Designing a minibinder against a Eubacteriales nitroreductase family protein

Target sequence: MDAISCIEERQSVRKFLSKPIDRDLITKLVDLAGQIPSWKNAQPTRYAAIDSREILDRLAEEATPDFNSRVLRGAHAAVAVTAVKKRSGFERDGSPSTKYGDGYTFFDCGVSCQTFCLAAKDHGIGTVILGVFDIDKASAILNVPPEEELIALIALGYPDGETPKVKKKDHEKLLRWL

Starting binder: SKSGKSDEFYENIGFYSVEMLKEMDREFREAEEEIEKFAKENPGIDPKEFSKTRDKMYDDFYKKFGLL

Co-folded model of the target and the binder:
């Protein structure tokens, strides 16, 4: 699909069919998400793909509030998005490069997450970015390396039905000319 | 019910205020109870019709909290 259609049609999908996602497809989505620009090309983002029902159910039971647990229980896969600590926005000695501290770590991961979601949409896969979970418990379940921090979970699957369109602000609110 | 989370659980998430997270989960559990009640009251319902009603109840929750 063209880029504009992909941008306009992508929605946060929380209801999924039982159809499994091929691991080769998830691999391709990660490669596409890796094309993002990042702070000094630091490429801080890492991906842990989860298609184990046991691990997804552990996340749902132990690490998420009930409204996110339901999403994970319905998903056939998830991707944990982590970032290498002290890379984007940092000097080699570990000091921050900017007043934003670790802000560019999260900025780069946000670009990564959305790119992943657009690539998924182009392949007929629905996604939702989950940001509300117990970071420590989820990190332990997923064996996140100590040099990385868990930023988000992306639940994914083939959409089950339609997702209502969300009203978005337009340029009248979002844009100022200078 | 055993789906209730402790205050410590919500405090450890570190994203919403504890009170907001508890309210969201309480309303989510209420939506799930309404879905269960609907299922009990309609035991012969067509599975597609049930799914449509269930999904609307979840979508109403997500919309209320800006998640949809």
């Amino acid at each position: 699909m063209d880029a504009i259609s992909c941008i306009e049609e992508r929605q946060s999908v929380r209801k999924f069919l039982s159809k499994p996602i091929d691991r080769d497809l998830i691999t391709k989505l990660v490669d596409l998400a890796g094309q993002i620009p990042s702070w000094k090309n630091a490429q801080p983002t890492r991906y842990a793909a989860i298609d184990s029902r046991e691990i997804l159910d552990r996340l749902a039971e132990e690490a998420t509030p009930d409204f996110n647990s339901r999403v994970l229980r319905g998903a056939h896969a998830a991707v944990a998005v982590t970032a290498v600590k002290k890379r984007s926005g940092f000097e080699r000695d570990g000091s921050p490069s900017t007043k934003y501290g670790d802000g560019y770590t999260f900025f780069d991961c946000g670009v990564s997450c959305q790119t992943f979601c657009l690539a998924a949409k182009d392949h007929g896969i629905g996604t939702v970015i989950l940001g509300v979970f117990d970071i420590d418990k989820a990190s332990a379940i997923l064996n996140v390396p100590p040099e990385e921090e868990l930023i988000a979970l992306i639940a994914l699957g083939y959409p089950d039905g339609e997702t209502p369109k969300v009203k978005k602000k337009d340029h009248e609110k979002l844009l100022r000319w200078l | 019910s055993k789906s209730g989370k402790s205050d410590e659980f919500y405090e450890n998430i570190g994203f919403y205020s504890v009170e907001m997270l508890k309210e969201m989960d309480r309303e989510f559990r209420e939506a799930e109870e309404e879905i269960e009640k609907f299922a009990k009251e309609n035991p012969g319902i067509d599975p597609k019709e049930f799914s449509k009603t269930r999904d609307k109840m979840y979508d109403d929750f997500y919309k209320k909290f800006g998640l949809l």

All structures and outcomes described here are model predictions, and none is an experimental measurement.

Round 1. S3I leaves predicted binding about the same. Neither serine nor isoleucine makes steady target contact from this position in the binder's N-terminal loop. Elsewhere, binder Y62 gains a hydrogen bond to target R70 and binder L68 loses target P164. The starting design remains the template.

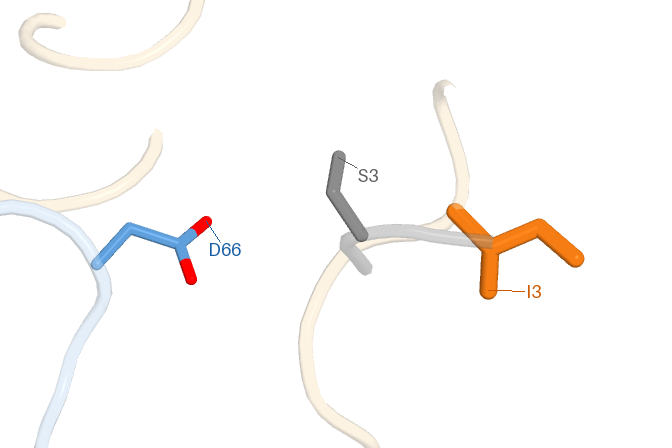
S3I near target D66, with the old side chain in gray, the new one in orange and target residues in blue. Dashes in these pictures mark polar contacts in a single prediction; only those that persist from model to model count as bonds in the text.

Round 2. F28Q is predicted to weaken binding. From binder helix 2, F28 lies against target D66, F67 and R70. The variant cannot be placed reliably, so its contacts are unknown, but polar glutamine probably fails to replace the ring's broad nonpolar surface. F28 stays.

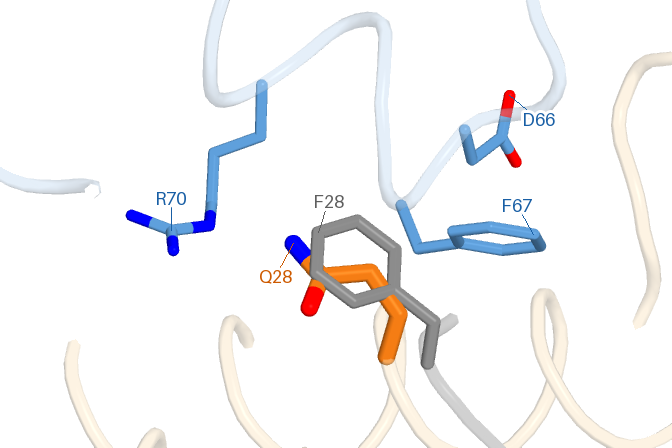
F28Q with target D66, F67 and R70.

Round 3. K5R comes out ahead in the prediction. In the binder's N-terminal loop, lysine forms a salt bridge with target D66 and a hydrogen bond to the T64 backbone. Arginine keeps both and adds hydrogen bonds to target S69 and the backbones of A60 and E61. Its guanidinium group can donate in several directions, which plausibly outweighs the like charge of nearby target R73. This becomes the template.

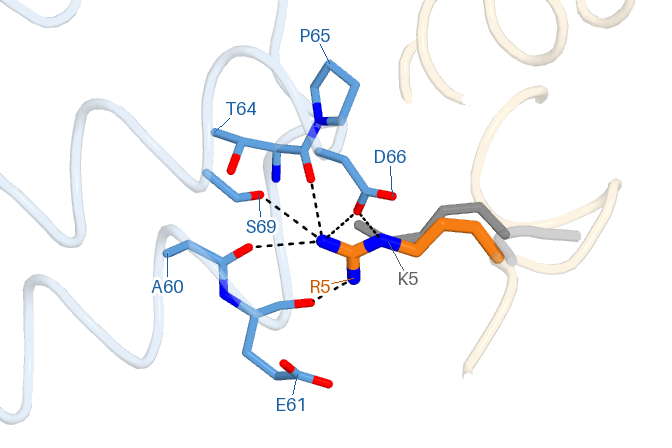
K5R with target A60, E61, T64, P65, D66 and S69.

Round 4. F28Q, now on the R5 template, is again expected to be a weaker binder and is dropped. Its placement is again uncertain. The arginine's extra bonds apparently cannot make up for removing the ring from target D66, F67 and R70.

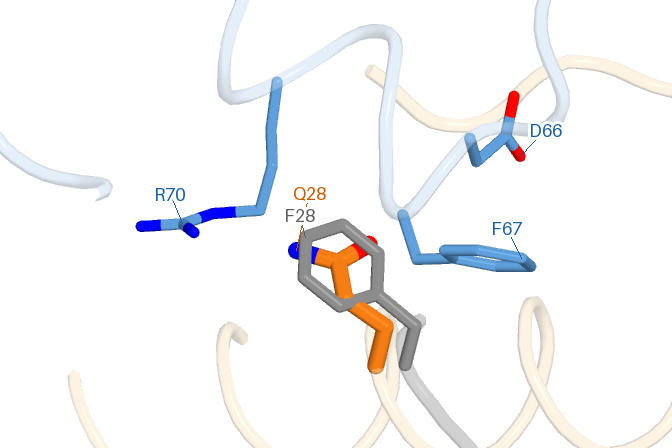
F28Q beside target D66, F67 and R70.

Round 5. D25M is predicted to destabilize the complex. Binder D25, in helix 2, touches target P65 and D66 and hydrogen-bonds to the backbones of D66 and F67. Methionine removes the like-charge pairing with D66 but cannot supply comparable hydrogen bonds. With no dependable pose for the variant, their loss is only the likely cause. D25 stays.

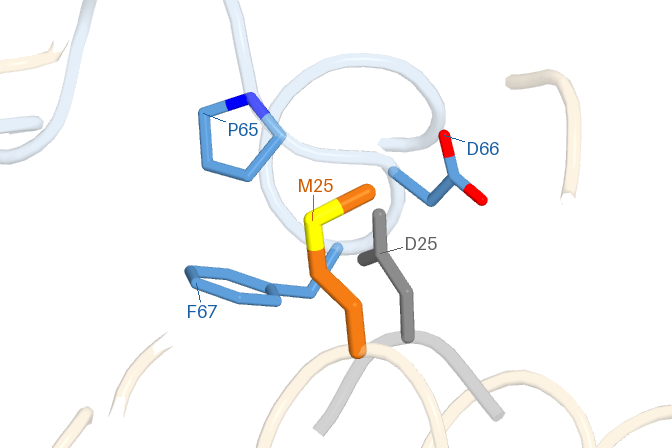
D25M with target P65, D66 and F67.

Round 6. F9I+Y58F+L67N comes out behind in the prediction and is discarded. In the template, F9 in helix 1 rests on target E62 and T64, and Y58 in helix 3 on target R70. L67, in the binder's tail, touches target F67 while its backbone bonds to target R14. Losing a ring, a hydroxyl or a nonpolar side chain could each matter, and the unresolved pose does not separate them.

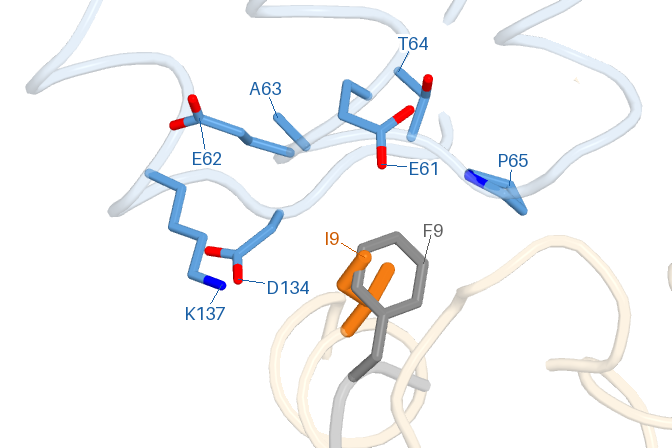
F9I with target E61, E62, A63, T64, P65, D134 and K137.

Round 7. D25E+F28H is expected to be a weaker binder, so the template stands. No trustworthy pose emerges. Glutamate keeps the charge but may overreach the backbone of target D66 and F67, while histidine offers target F67 a smaller, more polar ring. Either could be responsible.

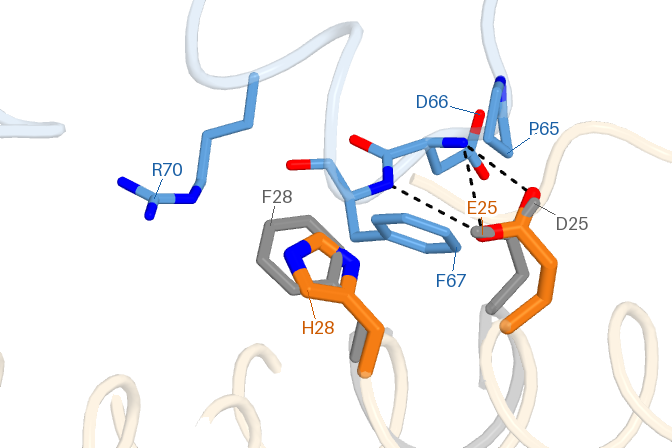
D25E+F28H with target P65, D66, F67 and R70.

Round 8. I13R is predicted to weaken binding and is not kept. I13, in binder helix 1, nestles against target P65, F133 and D134. Arginine might seem a good partner for D134, but the model finds no convincing arrangement. A long, charged side chain probably fits this partly nonpolar patch poorly.

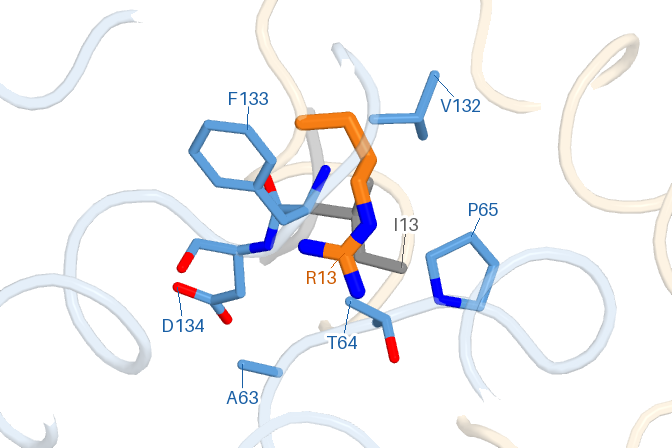
I13R with target A63, T64, P65, V132, F133 and D134.

Round 9. R5L+L68R falls behind the template in the prediction and is set aside. Leucine cannot reproduce R5's hydrogen bonds or its salt bridge to target D66, and arginine puts a charge where the binder's terminal L68 meets target V166. Both are plausible costs, though the variant's position is uncertain.

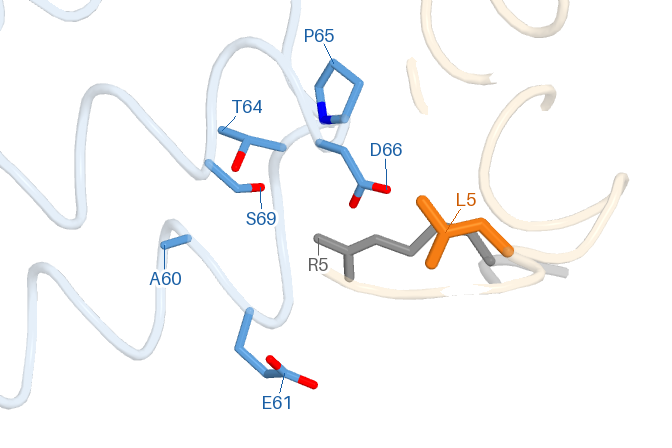
R5L with target A60, E61, T64, P65, D66 and S69.

Round 10. I13T+D59P is expected to be a much weaker binder and is dropped. Threonine keeps isoleucine's branching but offers target P65 and F133 less nonpolar surface. Proline may distort binder helix 3, where D59 touches target P164. No reliable pose is available to check either idea.

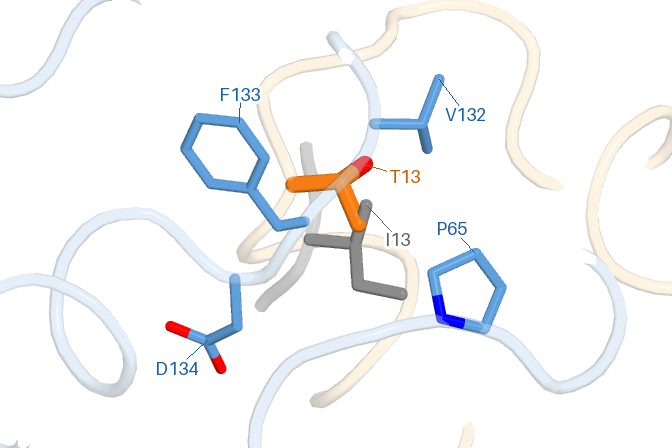
I13T with target P65, V132, F133 and D134.

Round 11. R5L+F9N+D25S comes out far behind in the prediction, leaving the template unchanged. It removes the arginine bonded around target D66, the ring against target E62 and T64, and the carboxylate at the target's D66 and F67 backbone. The binder cannot be docked with confidence, perhaps because neighboring anchors go together.

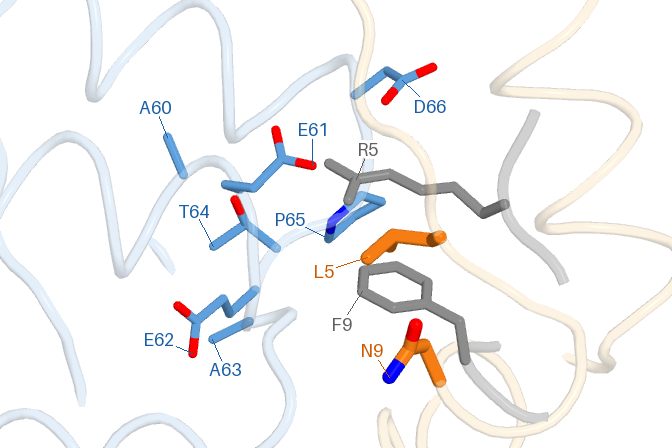
R5L+F9N, laid onto the earlier design's pose, with target A60, E61, E62, A63, T64, P65 and D66.

Round 12. I13L+D55E is predicted to destabilize the complex and is not carried forward. Leucine changes the branching against target P65 and F133, and glutamate lengthens the helix 3 side chain that forms a salt bridge with target K15. Shape may matter even when chemistry is conserved, but the pose is uncertain and neither substitution is tested alone.

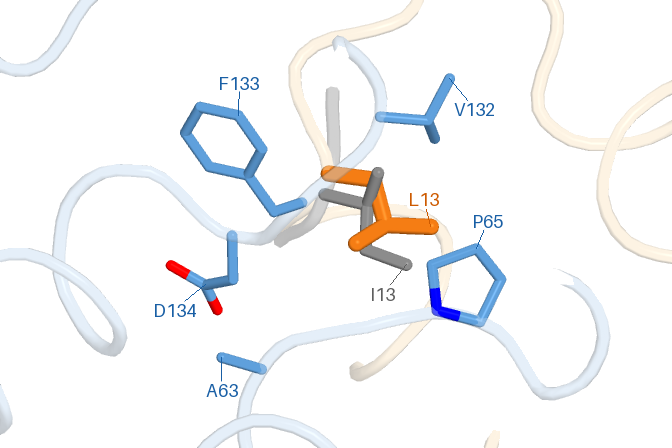
I13L with target A63, P65, V132, F133 and D134.

Round 13. E23K+D59N is expected to be a stronger binder and becomes the template. Position 23, in binder helix 2, has no steady target contact either way, and N59 touches target P164 just as D59 does. Elsewhere, binder E32 gains a salt bridge with target R70 and binder D55 a hydrogen bond to the target E162 backbone. Any benefit seems indirect.

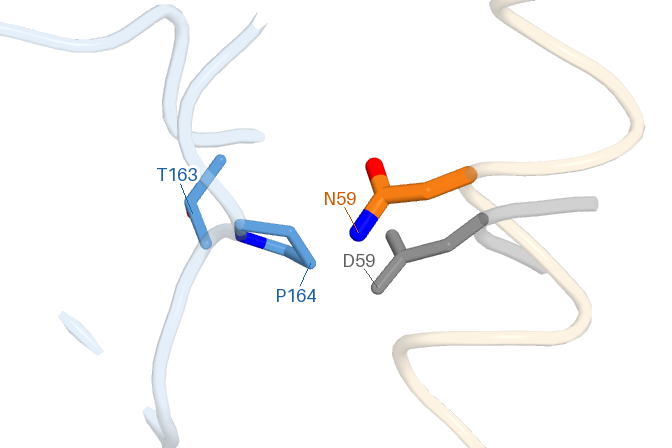
D59N with target T163 and P164.

Round 14. R5H+D55E+L68F is predicted to weaken binding, so the template holds. Histidine makes only a hydrogen bond to target D66 in place of arginine's network. E55 trades the bond to target E162 for contact with target K15 and a salt bridge to R70, while binder E32 loses its bridge to R70. F68 touches target V166 as leucine does. The reduced network at position 5 is the likeliest cost, though it is not isolated.

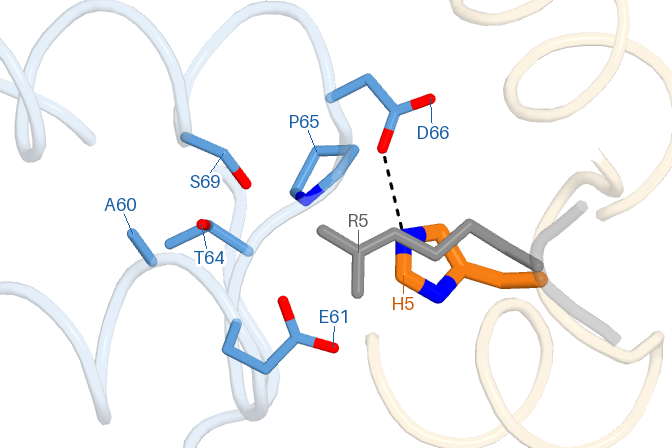
R5H with target A60, E61, T64, P65, D66 and S69.

Round 15. E11K+S17D is predicted to stabilize the complex and is carried forward. Neither binder position, 11 in helix 1 or 17 in the following loop, steadily touches the target before or after. Binder Y58 gains a hydrogen bond to target R70 and binder L21 gains contact with target P65, while other contacts lapse. These shifts do not clearly explain the result.

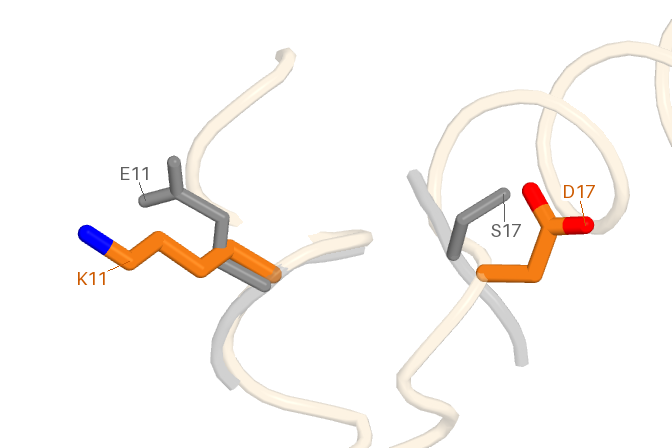
E11K+S17D, with no target residue close enough to be drawn.

Round 16. K63R comes out ahead in the prediction and joins the template. Lysine at this helix 3 position has no steady contact, whereas arginine just grazes target P164, and binder L68 regains contact with that proline. The binder's C-terminal end may sit better, but the structural evidence is thin.

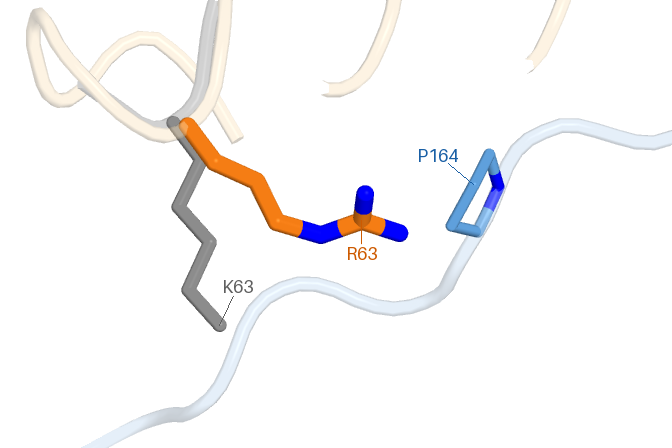
K63R with target P164.

Round 17. I13G+D25N+R29H is predicted to weaken binding greatly and is discarded. Glycine removes the side chain lying against target V132, F133 and D134. In binder helix 2, asparagine alters the group bonded to the target backbone, and histidine probably gives up R29's salt bridge with target D66. No credible pose remains to apportion the loss.

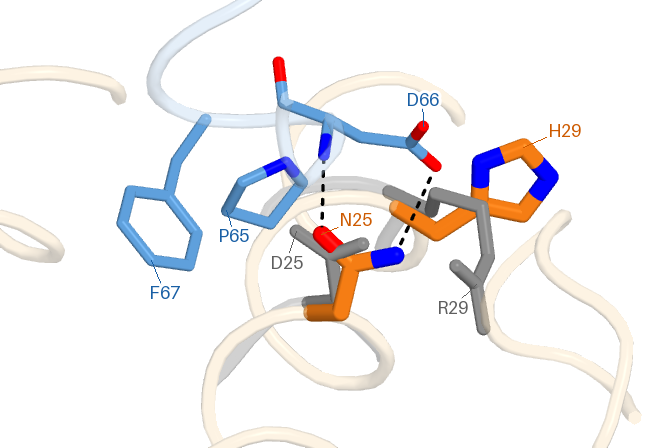
D25N+R29H with target P65, D66 and F67.

Round 18. R54E+M57I+F61W, all in binder helix 3, is expected to be a stronger binder and becomes the template. R54 sits near the like charge of target R70, whereas E54 forms a salt bridge with target K15. Position 57 still has no steady contact, and W61 meets target F67 as phenylalanine does, with a larger ring. Binder S51 gains a hydrogen bond to target K15, and binder Y62 replaces Y58 in bonding to R70. The charge reversal is an attractive explanation, but it is not tested alone.

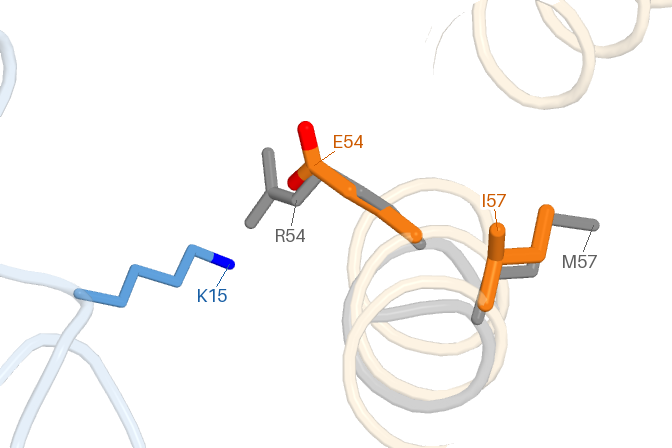
R54E+M57I with target K15.

The best design overall carries K5R+E11K+S17D+E23K+R54E+M57I+D59N+F61W+K63R. It comes out far ahead of the start in the prediction, with a confidently modelled interface.

Final binder: SKSGRSDEFYKNIGFYDVEMLKKMDREFREAEEEIEKFAKENPGIDPKEFSKTEDKIYNDWYRKFGLL

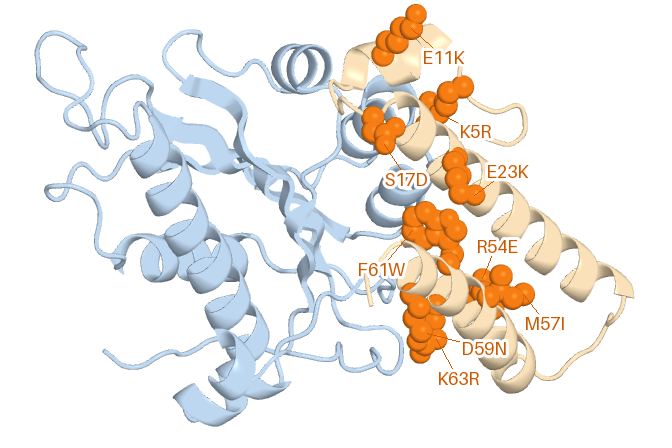
The final complex, with the target in pale blue, the binder in pale orange and side chains that differ from the start as orange spheres.

For this target, the predictions favor a binder that grips the stretch from A60 to R70 with both hydrogen bonds and nonpolar surface. On the binder, that means arginine at 5 for target D66 and the neighboring backbone, aspartate at 25 for the backbone of target D66 and F67, and phenylalanine at 28 against target F67 and R70. Isoleucine at 13 suits the patch around target P65 and F133. Every variant replacing R5, I13, D25 or F28 falls behind in the prediction, even with conservative substitutions, although many carry other changes too.

The support is less direct for the remaining binder positions. The best model has F9 against target E62 and T64, R29 paired with target D66, and L21, M24 and W61 around target F67. Binder Y58 and Y62 meet target R70, acidic residues at 54 and 55 pair with target K15, and R63 is modelled as an improvement near target P164. The predictions argue against making the nonpolar anchors polar or charged, and against removing D25 merely because it lies near another acid. Proline within helix 3 and positive charge at 54 also look best avoided, though neither is tested alone.